# Mutating an antibody Fv against a helix-turn-helix protein

The target is a sigma factor-like helix-turn-helix DNA-binding protein from Bacillota: MSSWEERRLLVKVAQMYYEEDMTQNEISNELGIYRTTIGRMLKKARREGIVQIHVDSTSYETFELETKIKQLFN

The starting Fv, with heavy (HC) and light (LC) chains each numbered sequentially, is: VH: QVQLQQPGAELVKPGASVKLSCKASGYTFTGYRYHWVKQRPGHGLEWIGEILPSLRIINYNEKIQKKATLTADKSSSTAFMQLSSLTSEDSAVYYCARSRGFSGMDVWGAGTTVTVSS VL: DILLTQSPAILSVSPGERVSFSCRASQSIGSNLHWYQQRTNGSPRLLIKYATQSVSGIPSRFSGSGSGTDFTLSINSVESEDIANYYCQQSDQTPLTFGSGTKLEIK

The two are predicted to dock like this:
Amino acid sequence: MSSWEERRLLVKVAQMYYEEDMTQNEISNELGIYRTTIGRMLKKARREGIVQIHVDSTSYETFELETKIKQLFN
Amino acid sequence: QVQLQQPGAELVKPGASVKLSCKASGYTFTGYRYHWVKQRPGHGLEWIGEILPSLRIINYNEKIQKKATLTADKSSSTAFMQLSSLTSEDSAVYYCARSRGFSGMDVWGAGTTVTVSS
Amino acid sequence: DILLTQSPAILSVSPGERVSFSCRASQSIGSNLHWYQQRTNGSPRLLIKYATQSVSGIPSRFSGSGSGTDFTLSINSVESEDIANYYCQQSDQTPLTFGSGTKLEIK
């Protein structure tokens, strides 16, 4: 298995999971790849930058800061 | 006539390598995964690994010392296992078998008896 | 690794009797458990797939039951040709593992 072929497979698994909303179990059955291996592949796809996950925490952080300011100037 | 054909015996010297073949016939080779299973007298059945030719995936048994390299040739419908650095502990019958998905191994070869002798 | 424990090691029964083989997994494997027969000097032969499903070409006297961790292979009327070792094997995760086997003897 070449590194190019491995990367193509990681992309396919990541697309099935994140873009097609398939469960790891469904991907496992579709591809014939063990469920635990699918989980490891998804972690590897994130580590290698194939998948980038951004959680927008700006609203929560702004709320926390506003609350602290109010407490200081009450 | 779905079958997996294996040579019956291989005699090898310690430290050498051997490449075992498993030729599929009577069905579409790439629709299945191919397993290799070791059986020593008194030790039961030990899974060595598998190859999925369609996805080019190979899974080895990570709990045993790595001696095997699995390959497949789609054009000849043949799975191969190369065993390296052979010792007397590697003397055994080696079976190949096929399965679809995660189902049982429904077709087995007759096994190749590997004898490692000085 | 998933350990498959088969008991007993030897079953001795008369022709025509019902016999049951036990296989226990060290953790749940759902229905990913398969049964094989191996006669002396022969290759394993798949008898039951996915714990309970019949396999084409296998006599109907063979049946399987169970899920999770406890599995049973049954022969409802043993015949002399059934003398063999019987193995369970799991496909839930790698490495794939086999039980240690149960030898069937007929008297």

Every structure and binding outcome here is a computed prediction, and nothing has been measured.

## HC P53I

Problem: Is HC P53I good or bad for predicted binding?

Solution: Good, and this candidate becomes the template for further mutations. Neither residue at this CDR-H2 position steadily touches the target. Elsewhere, HC R33 gains packing against target Y34, while HC R56 stops packing against target E5. Removing proline's backbone constraint may let the loop settle differently.

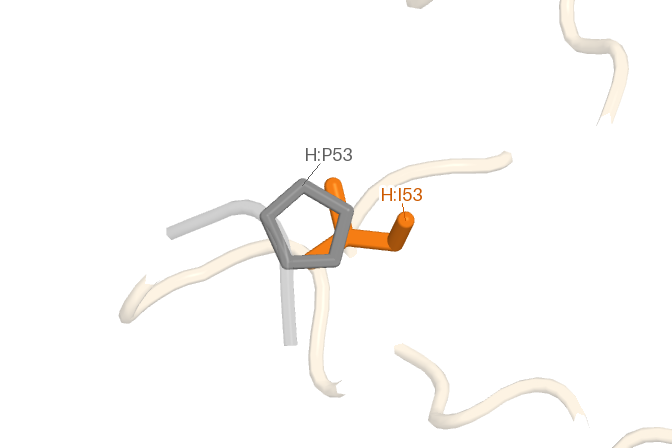
HC P53I has no target residue near enough to draw; close-ups show old side chains in gray, new in orange and target residues in blue. Here and below, any dashes link polar atoms that lie close in one sampled model; the text goes by what most predictions agree on, which may be fewer bonds.

## HC F102L/LC S91Y/LC T94D

Problem: Would HC F102L/LC S91Y/LC T94D disrupt binding?

Solution: Yes, predicted binding suffers, so the template stays. In CDR-H3, F102 covers target S28, G32, I33 and Y34, whereas leucine reaches only G32 and Y34. In CDR-L3, Y91 merely grazes the target and D94 adds a salt bridge to target R40. New hydrogen bonds also form, but HC R33, L55 and I57 each lose packing, which may outweigh the polar gains.

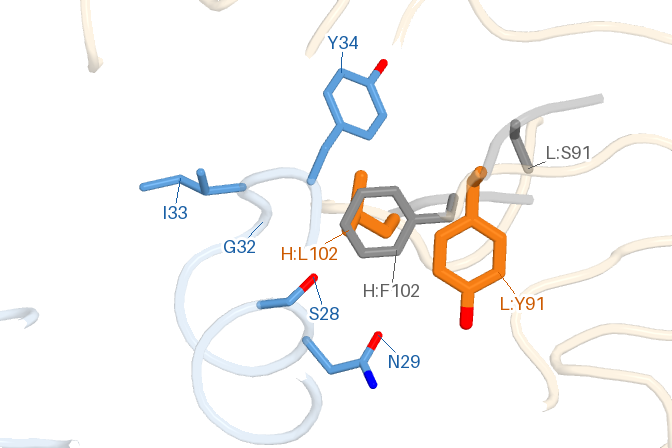
HC F102L and LC S91Y beside target S28, G32, I33 and Y34.

## HC L52P/HC N59F/LC S91N

Problem: Could HC L52P/HC N59F/LC S91N give a tighter hold on the target?

Solution: No, the modelled hold stays similar, and the template is kept. In CDR-H2, F59 adds packing against target I33 and Y34, while P52 gives up leucine's faint contacts. LC N91 skims Y34 as serine does. Packing lost by HC R33, L55 and F102 may offset the new ring's contribution.

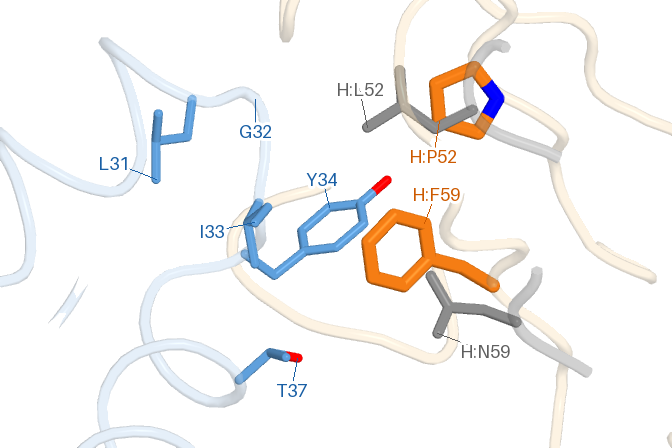
HC N59F and HC L52P near target L31, G32, I33 and Y34.

## HC E50L

Problem: What is the net effect on binding of adding HC E50L to the template?

Solution: A large predicted loss, with no reliable bound structure, so the mutation is dropped. In the template, CDR-H2 residue E50 packs against target Y34 and hydrogen-bonds to it. Leucine cannot form that side-chain bond, suggesting that this tyrosine needs a polar partner as well as hydrophobic cover.

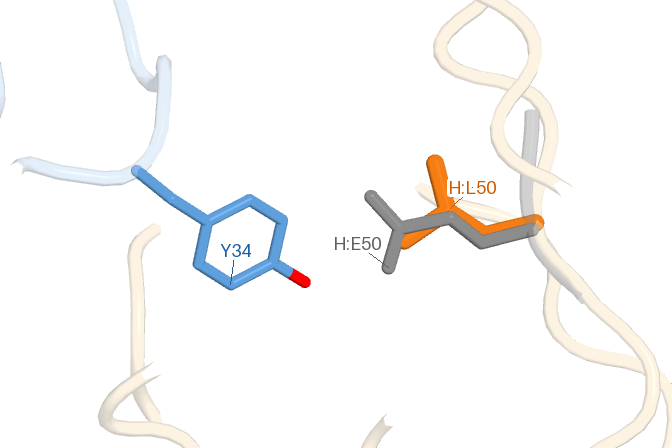
HC E50L laid onto the template's pose, beside target Y34.

## HC R33N/HC E50S/LC T94V

Problem: Does HC R33N/HC E50S/LC T94V lose or gain affinity relative to the template?

Solution: It loses a great deal of predicted affinity and is set aside, lacking a dependable pose. All three original residues contact target Y34, and R33 in CDR-H1 also hydrogen-bonds to the target G32 backbone. Asparagine and serine may be too short to preserve the HC bonds, though no mutation can be singled out.

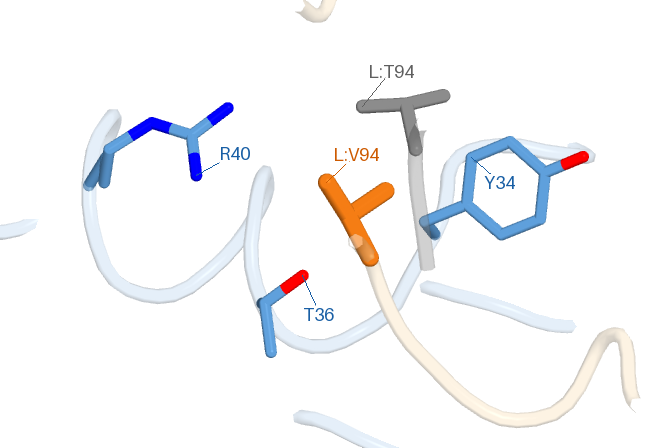
LC T94V near target Y34, T36 and R40.

## HC I53P/LC I29V/LC T94V

Problem: Would you expect HC I53P/LC I29V/LC T94V to help the binder engage the target?

Solution: No, it is predicted to hinder engagement severely, leaving the pose uncertain and the template unchanged. Restoring proline undoes the earlier favorable mutation, LC I29 in CDR-L1 has no steady target contact, and valine removes the hydroxyl of LC T94 beside target Y34. These contacts do not explain so large a drop.

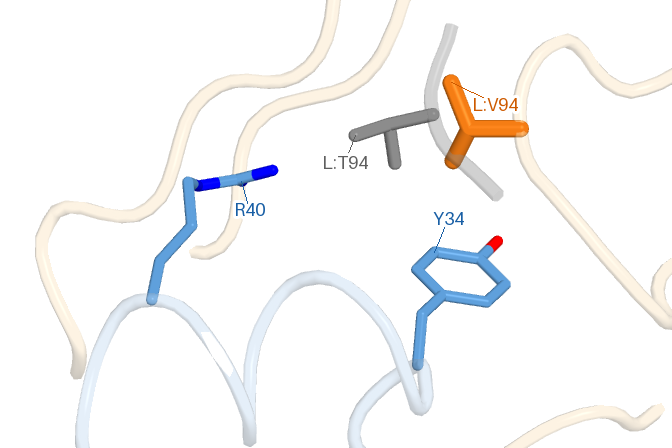
LC T94V with target Y34 and R40.

## HC R33K/HC I57V/LC T94S

Problem: Is HC R33K/HC I57V/LC T94S good or bad for binding?

Solution: Neither, by prediction, so the template stands. HC K33 keeps the hydrogen bond to the target G32 backbone, packing there instead of on Y34. In CDR-H2, the shorter V57 retains target I33 but loses M1 and L9. LC S94 still meets Y34, now joined by HC N59. These conservative changes seem to preserve the central contacts.

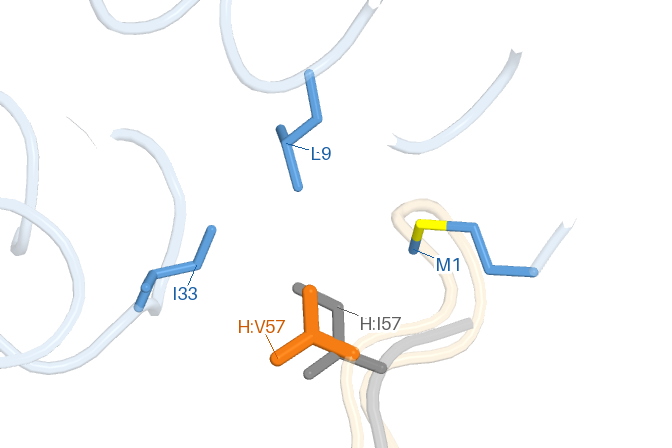
HC I57V near target M1, L9 and I33.

## HC F102Y/LC S91A/LC T94N

Problem: Would HC F102Y/LC S91A/LC T94N disrupt binding?

Solution: Yes, predicted binding is badly disrupted, with no trustworthy pose, and the candidate is discarded. Tyrosine adds a hydroxyl to the ring lying against target S28 and G32 through Y34, where it could be crowded or lack a partner. Both LC mutations also border Y34, so the cause remains unresolved.

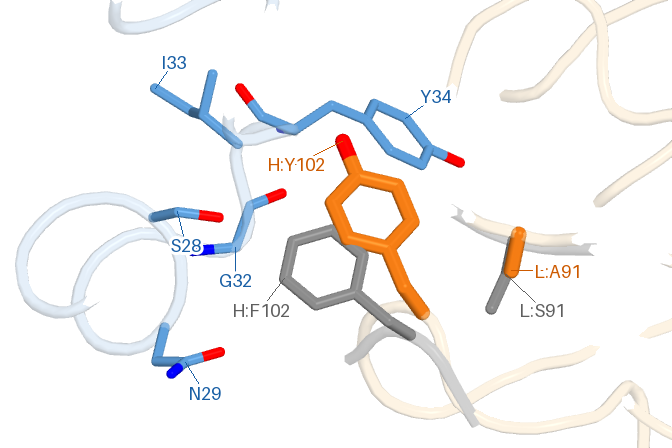
HC F102Y and LC S91A laid onto the template's pose, near target S28, G32, I33 and Y34.

## HC L52F/HC F102Y/LC S91G

Problem: Could HC L52F/HC F102Y/LC S91G tighten the binder's hold?

Solution: No, the predicted hold is far looser, and the template remains. No convincing complex emerges. HC L52 only brushes target L31 and G32, and LC S91 only brushes Y34. A second steep decline with HC F102Y casts suspicion on its hydroxyl, but both candidates also change LC S91.

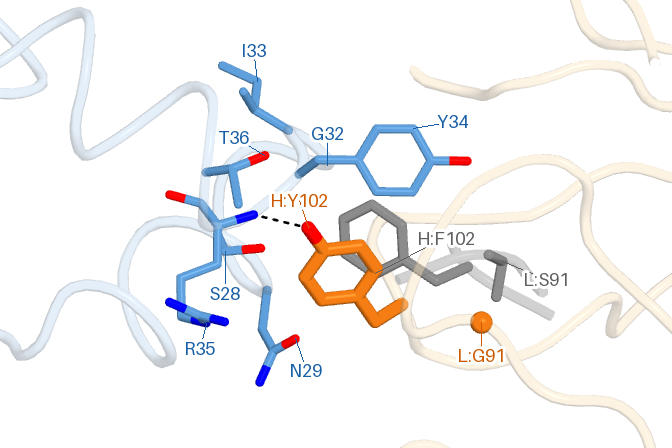
HC F102Y and LC S91G near target S28, N29, G32, I33 and Y34.

## HC F102W/LC T94I/LC L96I

Problem: What is the net effect of introducing HC F102W/LC T94I/LC L96I?

Solution: A net loss in computed binding, so none is carried forward. HC W102 keeps target G32, I33 and Y34 and hydrogen-bonds to N29, but no longer packs against S28. Both CDR-L3 isoleucines contact Y34, while HC R33 loses it. The bulkier ring may shift the fit, although its effect is not isolated.

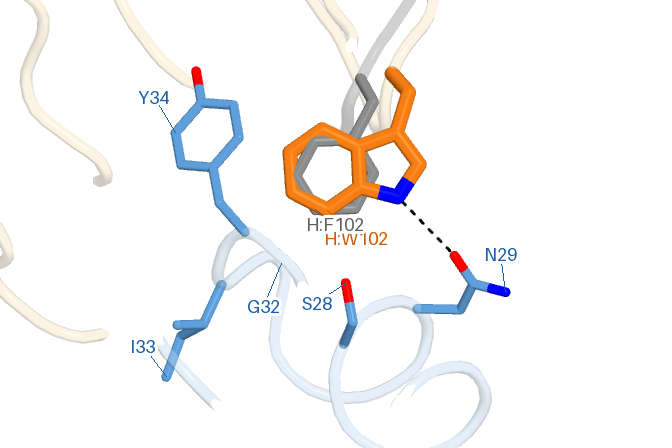
HC F102W beside target S28, N29, G32, I33 and Y34.

## LC N32Y

Problem: Does LC N32Y lose or gain affinity against the template?

Solution: Neither gain nor loss is predicted, and it is not adopted. This CDR-L1 asparagine has no steady target contact, and tyrosine only just reaches target N25 and N29. HC R33 loses its packing against target Y34. The position appears peripheral enough to accept a ring without benefiting.

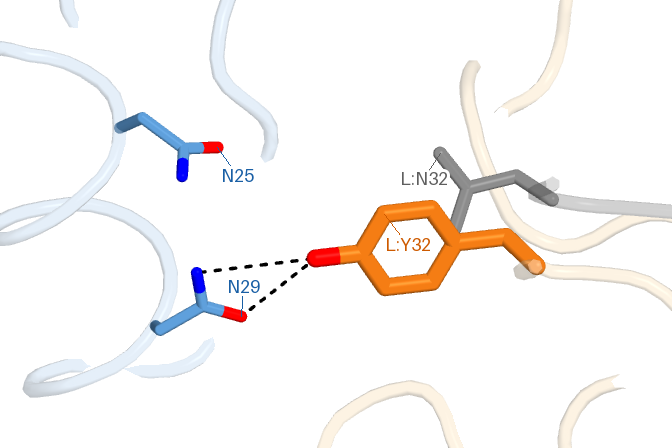
LC N32Y near target N25 and N29.

## HC R56K/HC F102K/LC D92R

Problem: Would you expect HC R56K/HC F102K/LC D92R to help engagement?

Solution: No, modelled engagement is much poorer, without a credible pose, so the template stays. HC K56 retains the charge that pairs with target E5. However, HC K102 replaces a well-packed ring with a flexible cation, and LC R92 puts a positive charge where aspartate forms a salt bridge with target R35. Either could plausibly do the damage.

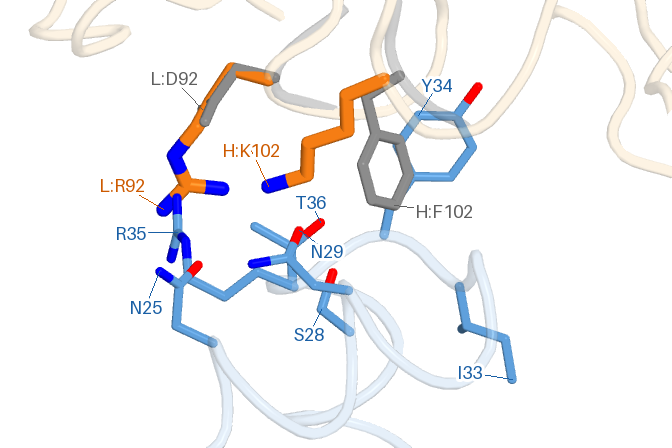
HC F102K and LC D92R laid onto the template's pose, near target S28, I33, Y34 and R35.

## HC R56Q

Problem: Is HC R56Q good or bad for binding?

Solution: Neither good nor bad in the prediction, and the template keeps arginine. Glutamine gives up the CDR-H2 salt bridge to target E5 and only grazes M1 and E5. That charge pair therefore seems dispensable, perhaps because water competes for both partners.

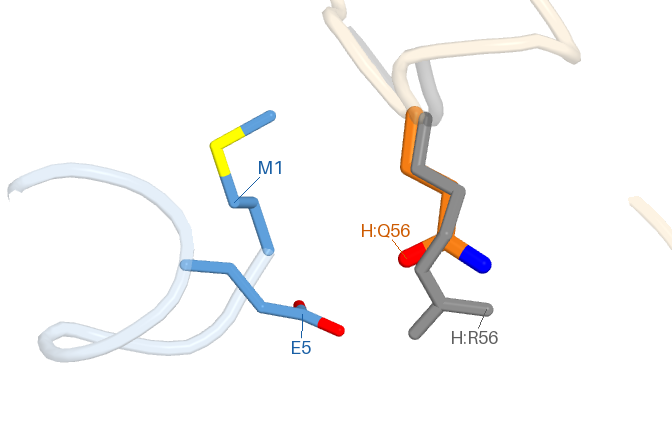
HC R56Q near target M1 and E5.

## HC F102G

Problem: Would HC F102G disrupt binding?

Solution: Yes, predicted binding falls sharply and no reliable pose remains, so F102 is retained. Glycine removes the entire side chain covering target S28, G32, I33 and Y34, and may loosen CDR-H3. This single mutation supports a central role for the ring.

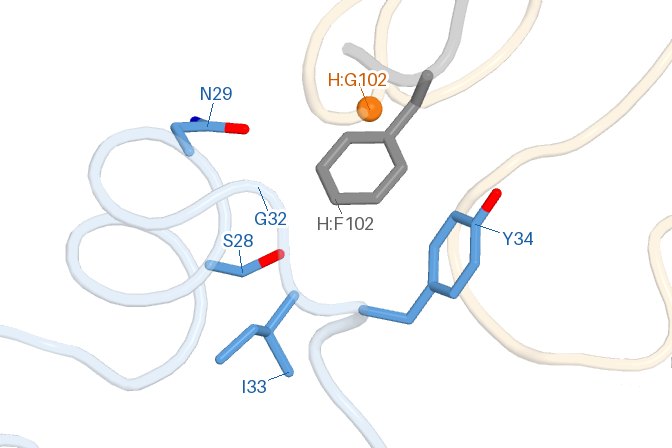
HC F102G beside target S28, G32, I33 and Y34.

## HC L55G

Problem: Could HC L55G give a tighter hold?

Solution: No, a much looser hold is predicted, with no settled pose, and the template is unchanged. This CDR-H2 leucine rests against target L31 and I33. Glycine offers these hydrophobic residues no side chain and adds flexibility, both likely costs.

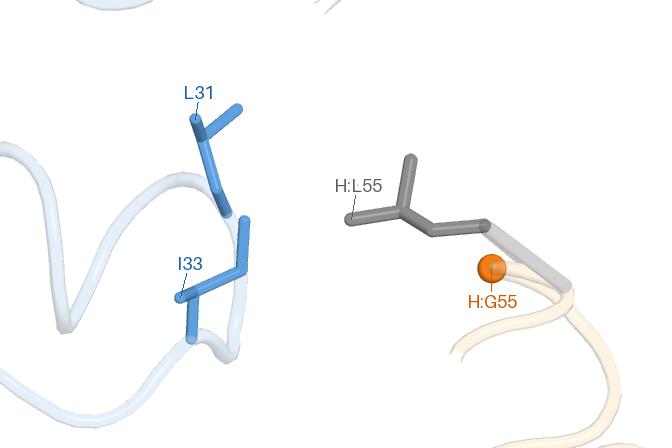
HC L55G near target L31 and I33.

## HC R56Y/LC T94L/LC L96V

Problem: What is the net effect of adding HC R56Y/LC T94L/LC L96V?

Solution: A net gain in predicted binding, making this the new template. HC Y56 gives up the target E5 salt bridge and has no steady contact. LC L94 keeps packing against target Y34, while the smaller V96 only skims it. HC L52 gains target G32, as HC L55 loses L31 and HC F102 loses S28. Leucine may cover Y34 better than threonine, but the contacts do not establish which mutation helps.

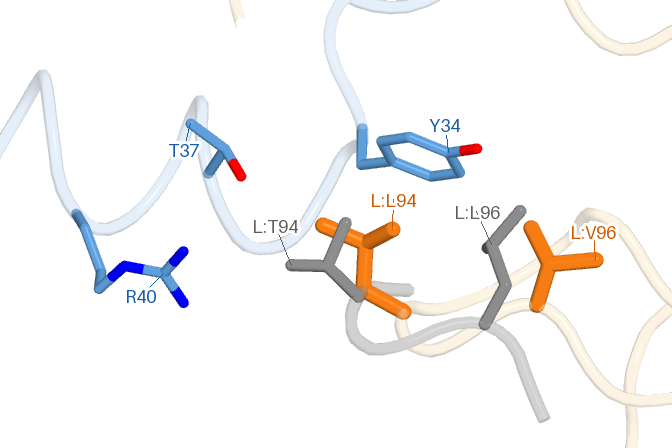
LC T94L and LC L96V near target Y34, T37 and R40.

## The resulting design

The best design carries HC P53I/HC R56Y/LC T94L/LC L96V: VH: QVQLQQPGAELVKPGASVKLSCKASGYTFTGYRYHWVKQRPGHGLEWIGEILISLYIINYNEKIQKKATLTADKSSSTAFMQLSSLTSEDSAVYYCARSRGFSGMDVWGAGTTVTVSS VL: DILLTQSPAILSVSPGERVSFSCRASQSIGSNLHWYQQRTNGSPRLLIKYATQSVSGIPSRFSGSGSGTDFTLSINSVESEDIANYYCQQSDQLPVTFGSGTKLEIK

Its predicted binding is far better than that of the starting Fv, with moderate confidence in the modelled interface.

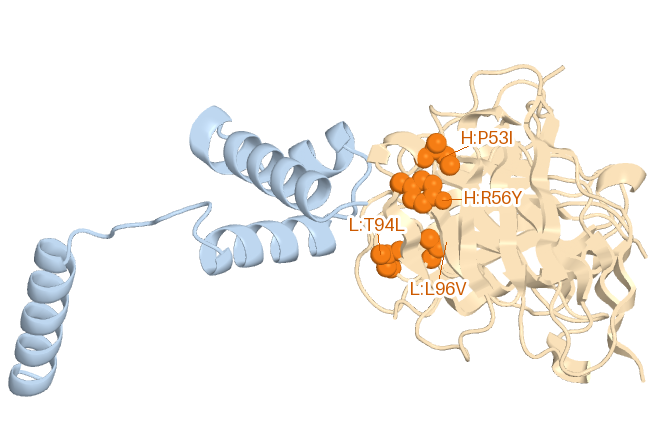
The final complex, with the target pale blue, the binder pale orange and side chains differing from the start as orange spheres.

## What the predictions favor

The predictions favor a binder that surrounds the target loop of G32, I33 and Y34. HC F102 lies across all three, and every candidate replacing it fares worse. Target Y34 takes a hydrogen bond from HC E50 and packing from HC R33 and LC L94. The target G32 backbone suits a long hydrogen-bond donor at HC 33, arginine or apparently lysine.

Hydrophobic HC L55 and I57 cover target I33, with L55 also reaching L9. Acidic LC D92 complements target R35, although its contribution is never tested alone. Isoleucine is favored over proline at HC 53, while the salt bridge to target E5 appears optional.

The clearest things to avoid are stripping the side chain from HC 55 or HC 102, making HC 50 hydrophobic, and accepting new polar contacts at the expense of packing around the target loop.